# Reading a minibinder interface on an isochorismatase-like protein

The target is an isochorismatase-like domain-containing protein from Streptacidiphilus: MPENQDPHTAPHLEQIEHQCYVDDMPTVLVLIDAQRDMLLSPTVAAALRTLLSQARNEGAPVVHLRTGRQELMFGSWPQEQVVEHTADDAFLGSALSDALPLGHRIVLAGVWSEEAVRSTALSALKRGHRVLLASGAHEGYAPDAAPRIEHELARAGAVIAGADAVAFD

The starting design is a minibinder of 64 residues: METPAEKKARLAAAVKALEKPYQALKARKLRPGDMPPDELAEEVFGQFGLTWQGAKDLMEELLQ

Backbone model:
Amino acid sequence: MPENQDPHTAPHLEQIEHQCYVDDMPTVLVLIDAQRDMLLSPTVAAALRTLLSQARNEGAPVVHLRTGRQELMFGSWPQEQVVEHTADDAFLGSALSDALPLGHRIVLAGVWSEEAVRSTALSALKRGHRVLLASGAHEGYAPDAAPRIEHELARAGAVIAGADAVAFD
Amino acid sequence: METPAEKKARLAAAVKALEKPYQALKARKLRPGDMPPDELAEEVFGQFGLTWQGAKDLMEELLQ
């Protein structure tokens, strides 16, 4: 699709409604605190690797959130953003709000489910972002945290979908 | 030489094999965000017939 207000292939209103009448924003992958000082389960690490590879292969923007200036688990490519945060709500006092200034479609993954993942997801929803939490690609401290937080965020308006079913078109 | 499909299957099997010892390690009431001391991790993984170094090596391969 062309950029802002370029309905160059100006279709019927039904086609425009299907595409939401605004410029299509690419789906952004936001990896939350996937950094080497975190004890991450192999299952979740594999899911994060898969999501990151998929986003890169499809040309989707990637934002790496980081706390404590730690080394990123998967590194970052030059065109990908690395955003340092200190609050669990990563939008507070960080460059994340500048990186995501409009309502975006965002895929959230990373750690910890009951902390930065939860707080950032709730804040993203309040800011008008369409949030997908990648099930299987986030992990908490408590054994029941991931499913409990998924249930809470779904009730708040997030889409919960398996990490292997995510698309970045 | 290992094919991409064989590598994917091997890594999937390795992830599955590491899950129980990994959960057992987390259950040792580690502080949030802390990496375990090597001695604790070796003790836990040894209970499953595995080494902590082998687990770390497989994790590094997964992160590639």
């Amino acid at each position: 699709m062309p950029e802002n207000q370029d309905p160059h292939t100006a279709p019927h209103l039904e086609q425009i409604e299907h595409q939401c009448y605004v410029d299509d924003m690419p789906t952004v992958l936001v990896l939350i605190d996937a950094q080497r000082d975190m004890l991450l389960s192999p299952t979740v690490a594999a899911a994060l690797r898969t999501l990151l590879s998929q986003a890169r292969n499809e040309g989707a923007p990637v934002v790496h959130l980081r706390t404590g200036r730690q080394e990123l688990m998967f590194g970052s490519w030059p065109q990908e953003q690395v955003v340092e945060h200190t609050a669990d709500d990563a939008f507070l006092g960080s460059a994340l709000s500048d990186a995501l200034p409009l309502g975006h479609r965002i895929v959230l993954a990373g750690v910890w489910s009951e902390e930065a993942v939860r707080s950032t997801a709730l804040s993203a929803l309040k800011r008008g972002h369409r949030v997908l939490l990648a099930s299987g690609a986030h992990e908490g401290y408590a054994p029941d945290a991931a499913p409990r937080i998924e249930h809470e965020l779904a009730r708040a308006g997030a889409v919960i979908a398996g990490a292997d079913a995510v698309a970045f078109d | 030489m290992e094919t991409p499909a064989e590598k994917k299957a091997r890594l999937a099997a390795a992830v599955k094999a590491l899950e129980k010892p990994y959960q057992a390690l987390k259950a040792r009431k580690l502080r949030p965000g802390d990496m375990p001391p090597d001695e604790l991790a070796e003790e836990v993984f040894g209970q499953f017939g595995l080494t902590w170094q082998g687990a770390k090596d497989l994790m590094e391969e997964l992160l590639q």

The site centres on a target loop, R36 to S41, and the helix after it, which bears P42, T43, A45, A46 and R49. Neighbouring loops contribute M73, F74, W112 and the stretch from E139 to Y141.

In the starting design, binder helix 1 lies across target L39 to T43 and reaches E139. A binder loop covers target D37, L39 and Y141, while helix 3 meets target R36, P42, A45, R49, M73 and F74.

All structures and effects on binding described here are computed predictions, not laboratory measurements. Each mutant is made from, and compared with, the template, meaning the best design so far. Mutations are always in the binder.

## Around target L39 and P42

The first mutant combines V15I in helix 1 with D34L in the loop, and predicted binding is greatly reduced. Binder V15 rests against target P42 and T43, whereas I15 finds no lasting partner. Binder D34 only grazes target L39, and L34 instead brushes S41, P42 and T43. The whole binder adopts a different pose, and neither mutation can be blamed alone. The starting design remains the template.

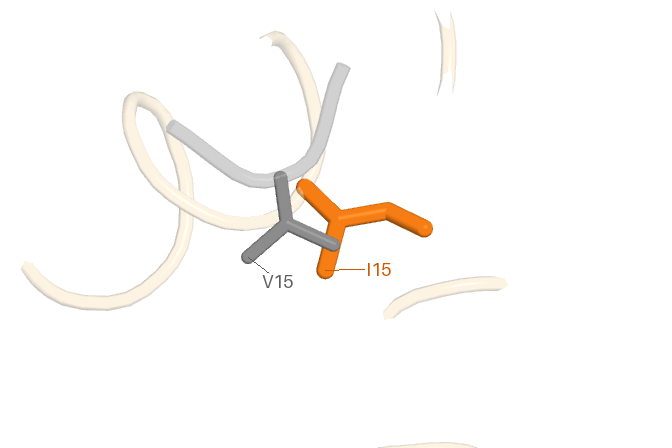
V15I, with the old binder laid onto the new pose, the old side chain gray and the new one orange; target residues, blue in the close-ups, are too distant to appear here. Only one of the repeated predictions is pictured each time, with dashes for its possible hydrogen bonds; the description keeps to bonds found in a majority of the models.

W52Y, in helix 3, is predicted to impair binding. The tryptophan makes only marginal contact with target L39, and the tyrosine has no steady contact at all. Despite some gains elsewhere, binder Y22 loses its packing against target L40 and S41, and binder M35 leaves L39. The larger ring may help hold these side chains in place, and the template keeps it.

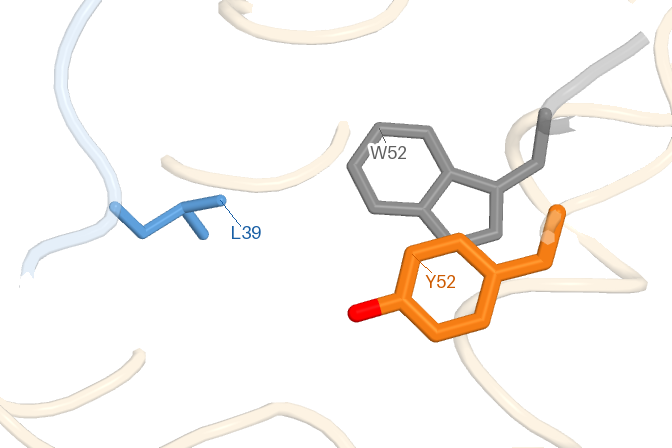
W52Y beside target L39.

With Y22F in helix 1, predicted binding is weaker. Binder Y22 spreads over target L39, L40, S41 and P42. Phenylalanine, which lacks only the hydroxyl, keeps the nonpolar partners but loses S41, and binder M59 also slips off target A45. This suggests that the polar tip of the ring helps it fit the target loop, and Y22 stays.

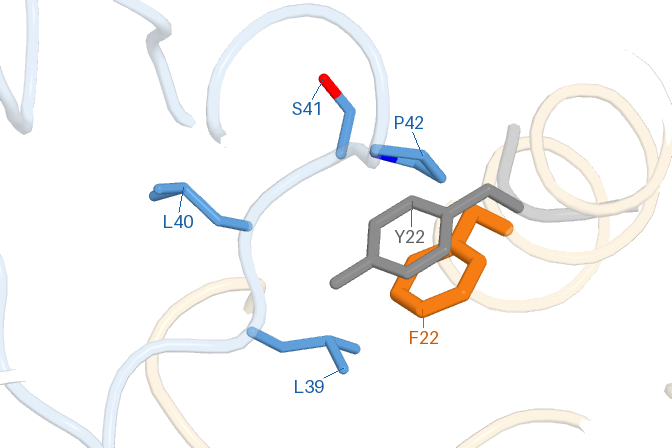
Y22F with target L39, L40, S41 and P42.

## Along the target from R36 to T43

E60Q, in helix 3, is computed to be unfavorable. Binder E60 forms a salt bridge with target R36. Glutamine has nearly the same shape and still hydrogen-bonds to the arginine, but it is neutral, so the charge itself probably matters. The mutation is not kept.

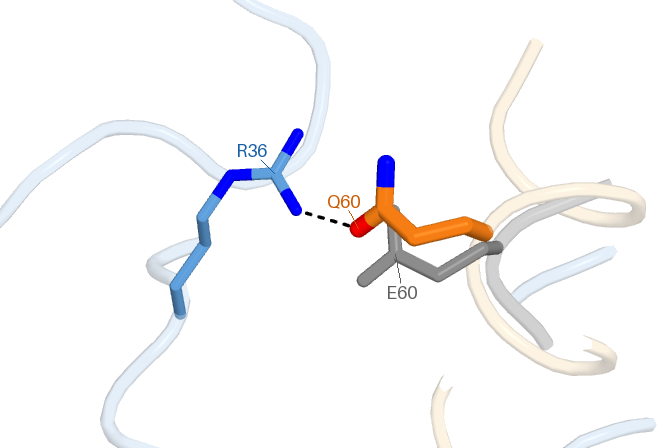
E60Q with target R36.

The loop mutation M35D makes predicted binding much weaker. Binder M35 lies against target D37 and L39, while D35 holds no stable contact, and its neighbour P36 loses L39 too. Aspartate is short and charged, making it a poor cover for leucine, and it may also be repelled by target D37. The template retains methionine.

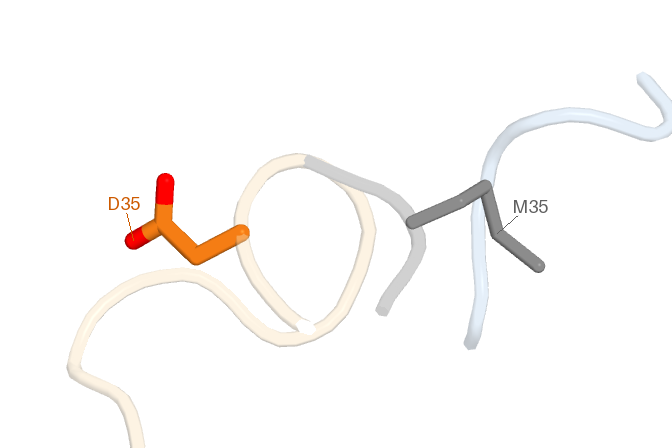
M35D, with the old binder laid onto the new pose and no target residue near enough to draw.

E19T, in helix 1, reduces predicted binding. Binder E19 hydrogen-bonds to target T43, whereas T19 merely skims P42 and T43. Threonine can form hydrogen bonds too, but it is probably too short to make this one, and E19 remains.

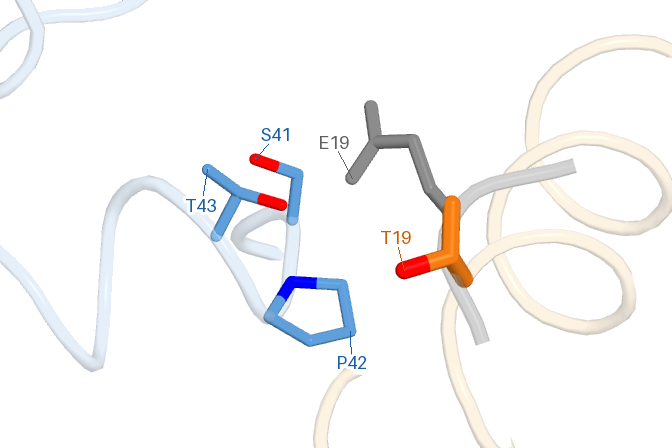
E19T near target S41, P42 and T43.

Back in helix 3, E60R is predicted to impair binding. The salt bridge to target R36 disappears, and the new arginine, now alike in charge, settles on no other partner. Together with E60Q, this points to a preference for a negative charge at binder position 60. The template is still the starting design.

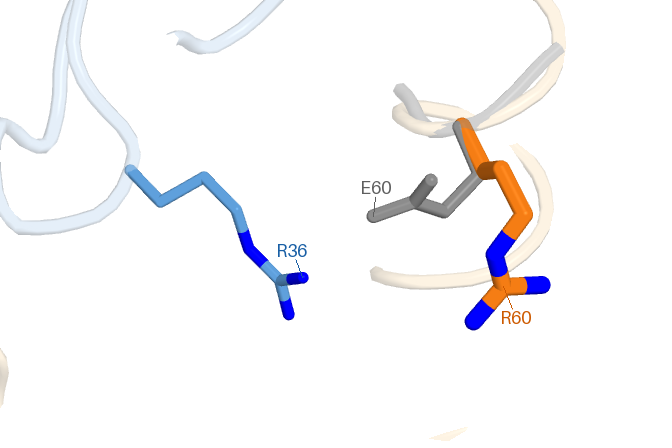
E60R with target R36.

Pairing M35H in the loop with M59N in helix 3 is computed to be strongly unfavorable. Where binder M35 packs against target D37 and L39, H35 only brushes R36 and D37. Binder M59 covers target P42 and A45, but N59 engages neither. Both mutations replace a flexible nonpolar chain with a more polar one, so lost packing is a plausible cause, though their shares cannot be separated. Neither is kept.

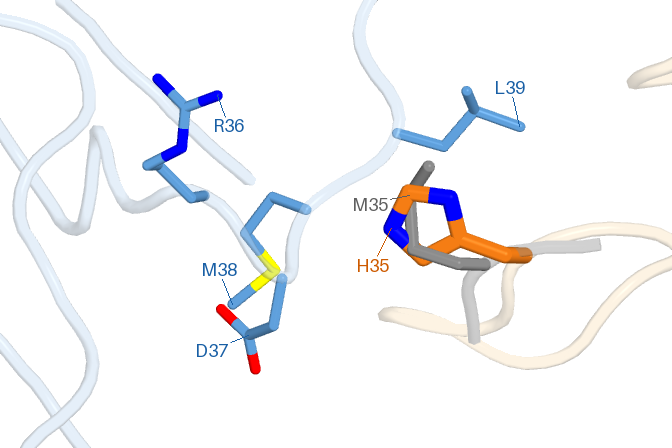
M35H with target R36, D37, M38 and L39.

For L25F, in helix 1, predicted binding is much weaker. Leucine and phenylalanine both contact target L39, so the direct contact does not explain the result. Elsewhere, binder P36 loses target L39 and binder M59 loses target A45. The bulkier ring may disturb how the binder sits, and L25 stays.

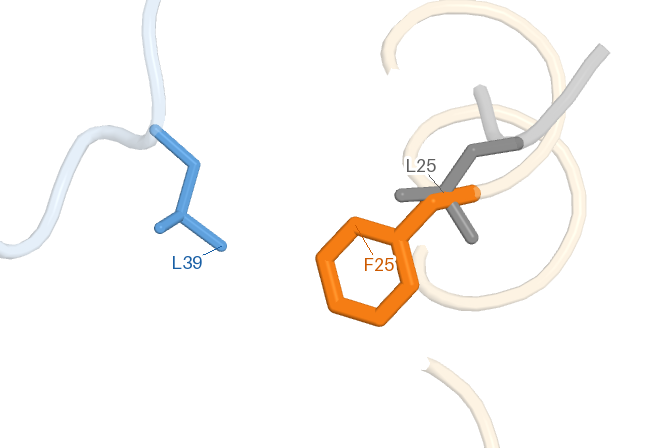
L25F beside target L39.

## The flanks: target R49, Y141 and F74

K8E, early in helix 1, is predicted to improve binding. Binder K8 has no steady target partner, while E8 forms a salt bridge with target R49. Reversing the charge plausibly turns a repulsion into an attraction.

The surroundings also adjust. Binder L11 gains packing against target A46 and R49, binder L18, M59 and L63 each lose some, and binder K7 now sits near the like charge of R49. The K8E mutant becomes the template.

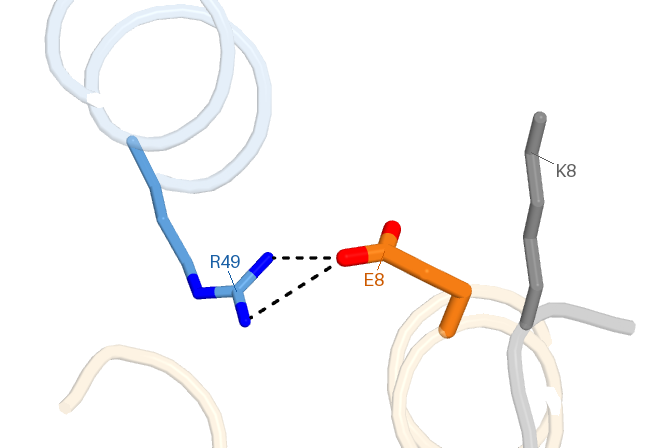
K8E with target R49.

With L30Y in the loop, predicted binding is essentially unchanged. Neither leucine nor tyrosine makes a lasting target contact, which fits a position contributing little to the interface. The template keeps L30.

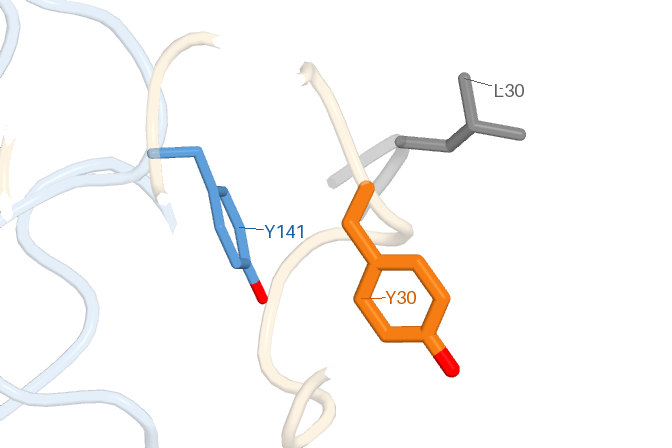
L30Y and target Y141.

The next mutant joins V15F in helix 1 to L63F in helix 3, and predicted binding is greatly reduced. Binder position 15 keeps target P42 but trades T43 for A46. Binder position 63 shifts from target A45, R49 and F74 to R36, M73 and F74. Binder L62 picks up contacts on the target helix, but the salt bridge from binder E8 to target R49 is lost. That loss may contribute, although either ring could be responsible, and the pair is not carried forward.

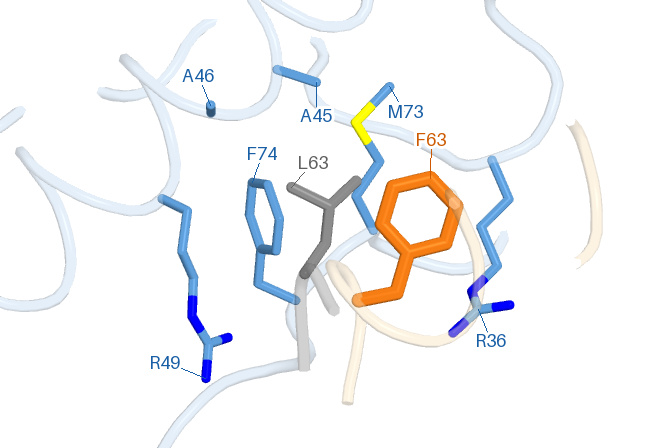
L63F in the mutant that also carries V15F, with target R36, A45, A46, R49, M73 and F74.

When L63F is instead combined with L18Y in helix 1, predicted binding is stronger. Binder F63 again exchanges target A45 and R49 for R36 and M73 while keeping F74, surroundings that should suit an aromatic ring. Binder Y18, like the leucine before it, only grazes target P42. Binder V15 gains target A46 and binder M59 gains target L40 and A45, while binder L11 loses its packing.

Neither mutation is tested alone, so the credit belongs to the pair. The contrast with the previous mutant does suggest that V15F is the liability there. The template now carries K8E, L18Y and L63F.

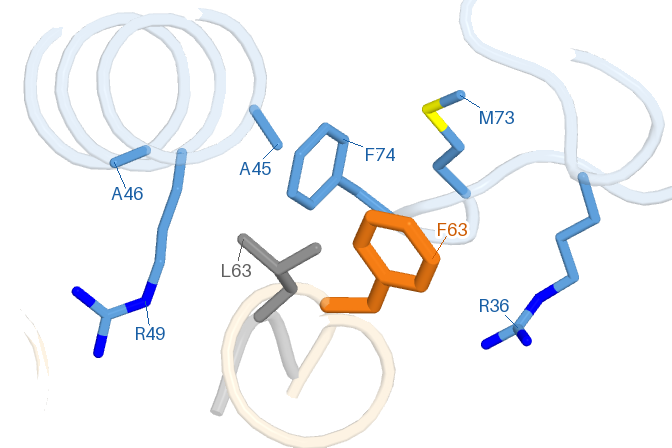
L63F in the mutant that also carries L18Y, with target R36, A45, A46, R49, M73 and F74.

## Binder helices facing the target loops

Y22W, in helix 1, is computed to be unfavorable. In this template, binder Y22 packs along target L39 to P42 and against E139, and it hydrogen-bonds to E139 and to the backbone of L39 and S41. Tryptophan still covers L39 to P42, but it loses E139 and bonds to the backbone of L40 instead. Since both phenylalanine and tryptophan fall short, tyrosine's combination of size and hydroxyl seems to suit this spot, and it is retained.

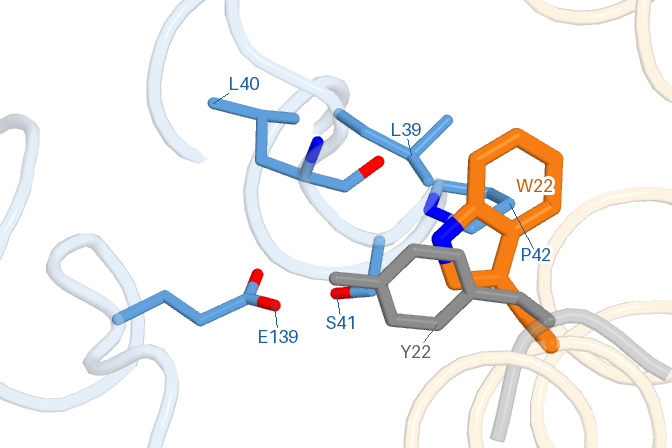
Y22W with target L39, L40, S41, P42 and E139.

With A55F in helix 3, predicted binding is improved. Binder A55 has no steady target contact, whereas F55 reaches target L39 and P42. Binder W52 now packs against L39 as well. The ring probably fills space that alanine leaves open, burying more nonpolar surface. A55F joins the template.

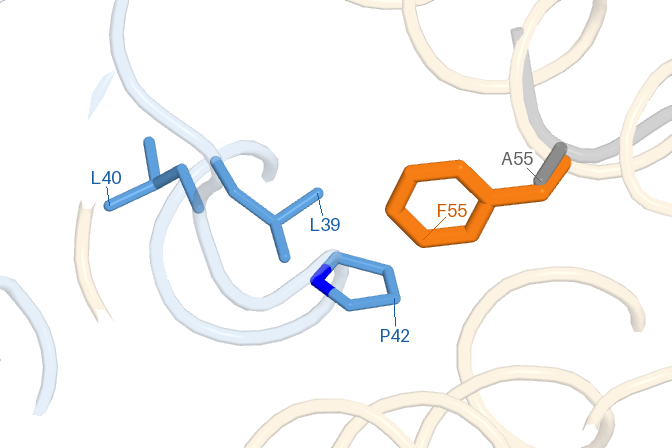
A55F with target L39, L40 and P42.

F63D, near the end of helix 3, weakens predicted binding. Binder F63 lies against target R36, M73 and F74. Aspartate still touches M73 and F74 and forms a salt bridge with R36, but binder E60 loses its own bridge to that arginine. Binder L25 and L62 also lose packing against target L39 and A46, respectively. The new ion pair appears only to replace an existing one, while putting a charge beside nonpolar residues, and F63 stays.

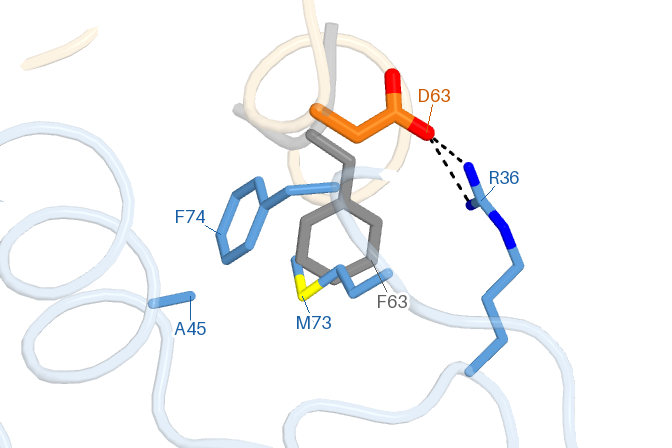
F63D with target R36, A45, M73 and F74.

## The binder loop near target D37 and L39

D34E leaves predicted binding about the same. The side chain grows longer and keeps its charge, but both versions make only glancing contact with target L39. The template keeps D34.

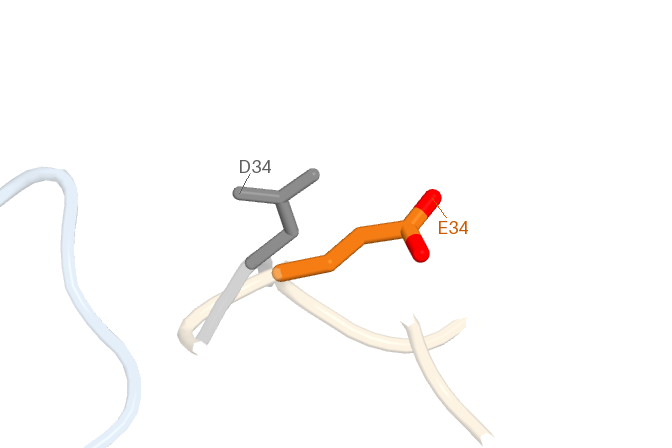
D34E, with no target residue near enough to draw.

For the loop pair K29L and D34P, predicted binding is also essentially unchanged. Binder K29 packs against target L39, which L29 only brushes. Binder P34 skims L39 much as D34 does, and lightly touches target D37. These positions appear tolerant of this pair, although opposing effects could cancel. Neither mutation is adopted.

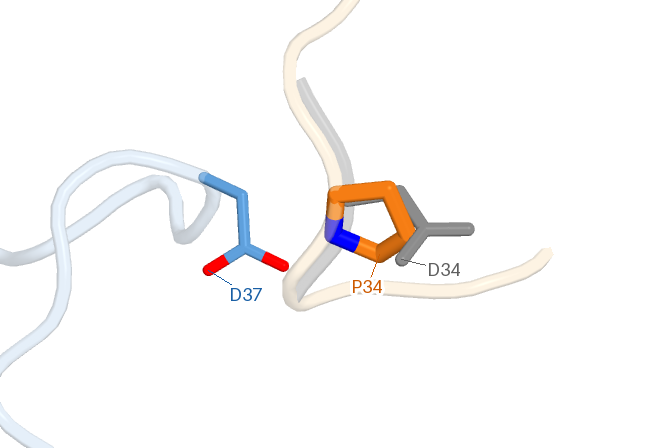
D34P near target D37.

## The interface as a whole

The best design of the series carries K8E, L18Y, A55F and L63F, and its predicted binding is much stronger than that of the starting design. Its interface is modelled with confidence.

Its sequence is: METPAEKEARLAAAVKAYEKPYQALKARKLRPGDMPPDELAEEVFGQFGLTWQGFKDLMEELFQ

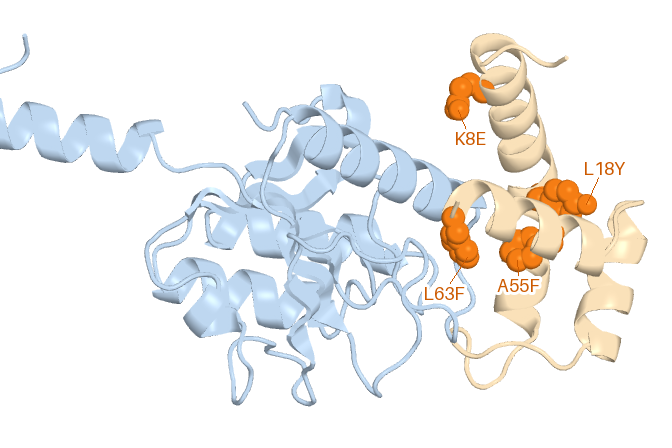
The whole final complex, with the target pale blue, the binder pale orange and the side chains that differ from the start as orange spheres.

The predictions favor a broad nonpolar cover over target L39 and P42. Binder V15, Y22, L25, M35, P36, W52, F55 and M59 supply it. Size has to match the position: phenylalanine is preferred over alanine at 55 and tryptophan over tyrosine at 52, but leucine over phenylalanine at 25. Position 22 favors tyrosine, which both packs and hydrogen-bonds. Against target R36, M73 and F74, phenylalanine at 63 is preferred over aspartate, while its advantage over leucine is seen only together with L18Y.

Around this cover, the predictions favor well-matched polar partners: glutamate at binder positions 8 and 60 for target R49 and R36, and glutamate at 19 to reach target T43. Binder K26 also pairs with target E139, though no mutant tests it. Loop positions 29, 30 and 34 tolerate some changes with no predicted gain.

The predictions argue against removing or reversing the charge at binder position 60, and against aspartate at 35 or 63. Polar replacement of M59 and larger side chains at 15 also look risky, although that evidence comes only from double mutants.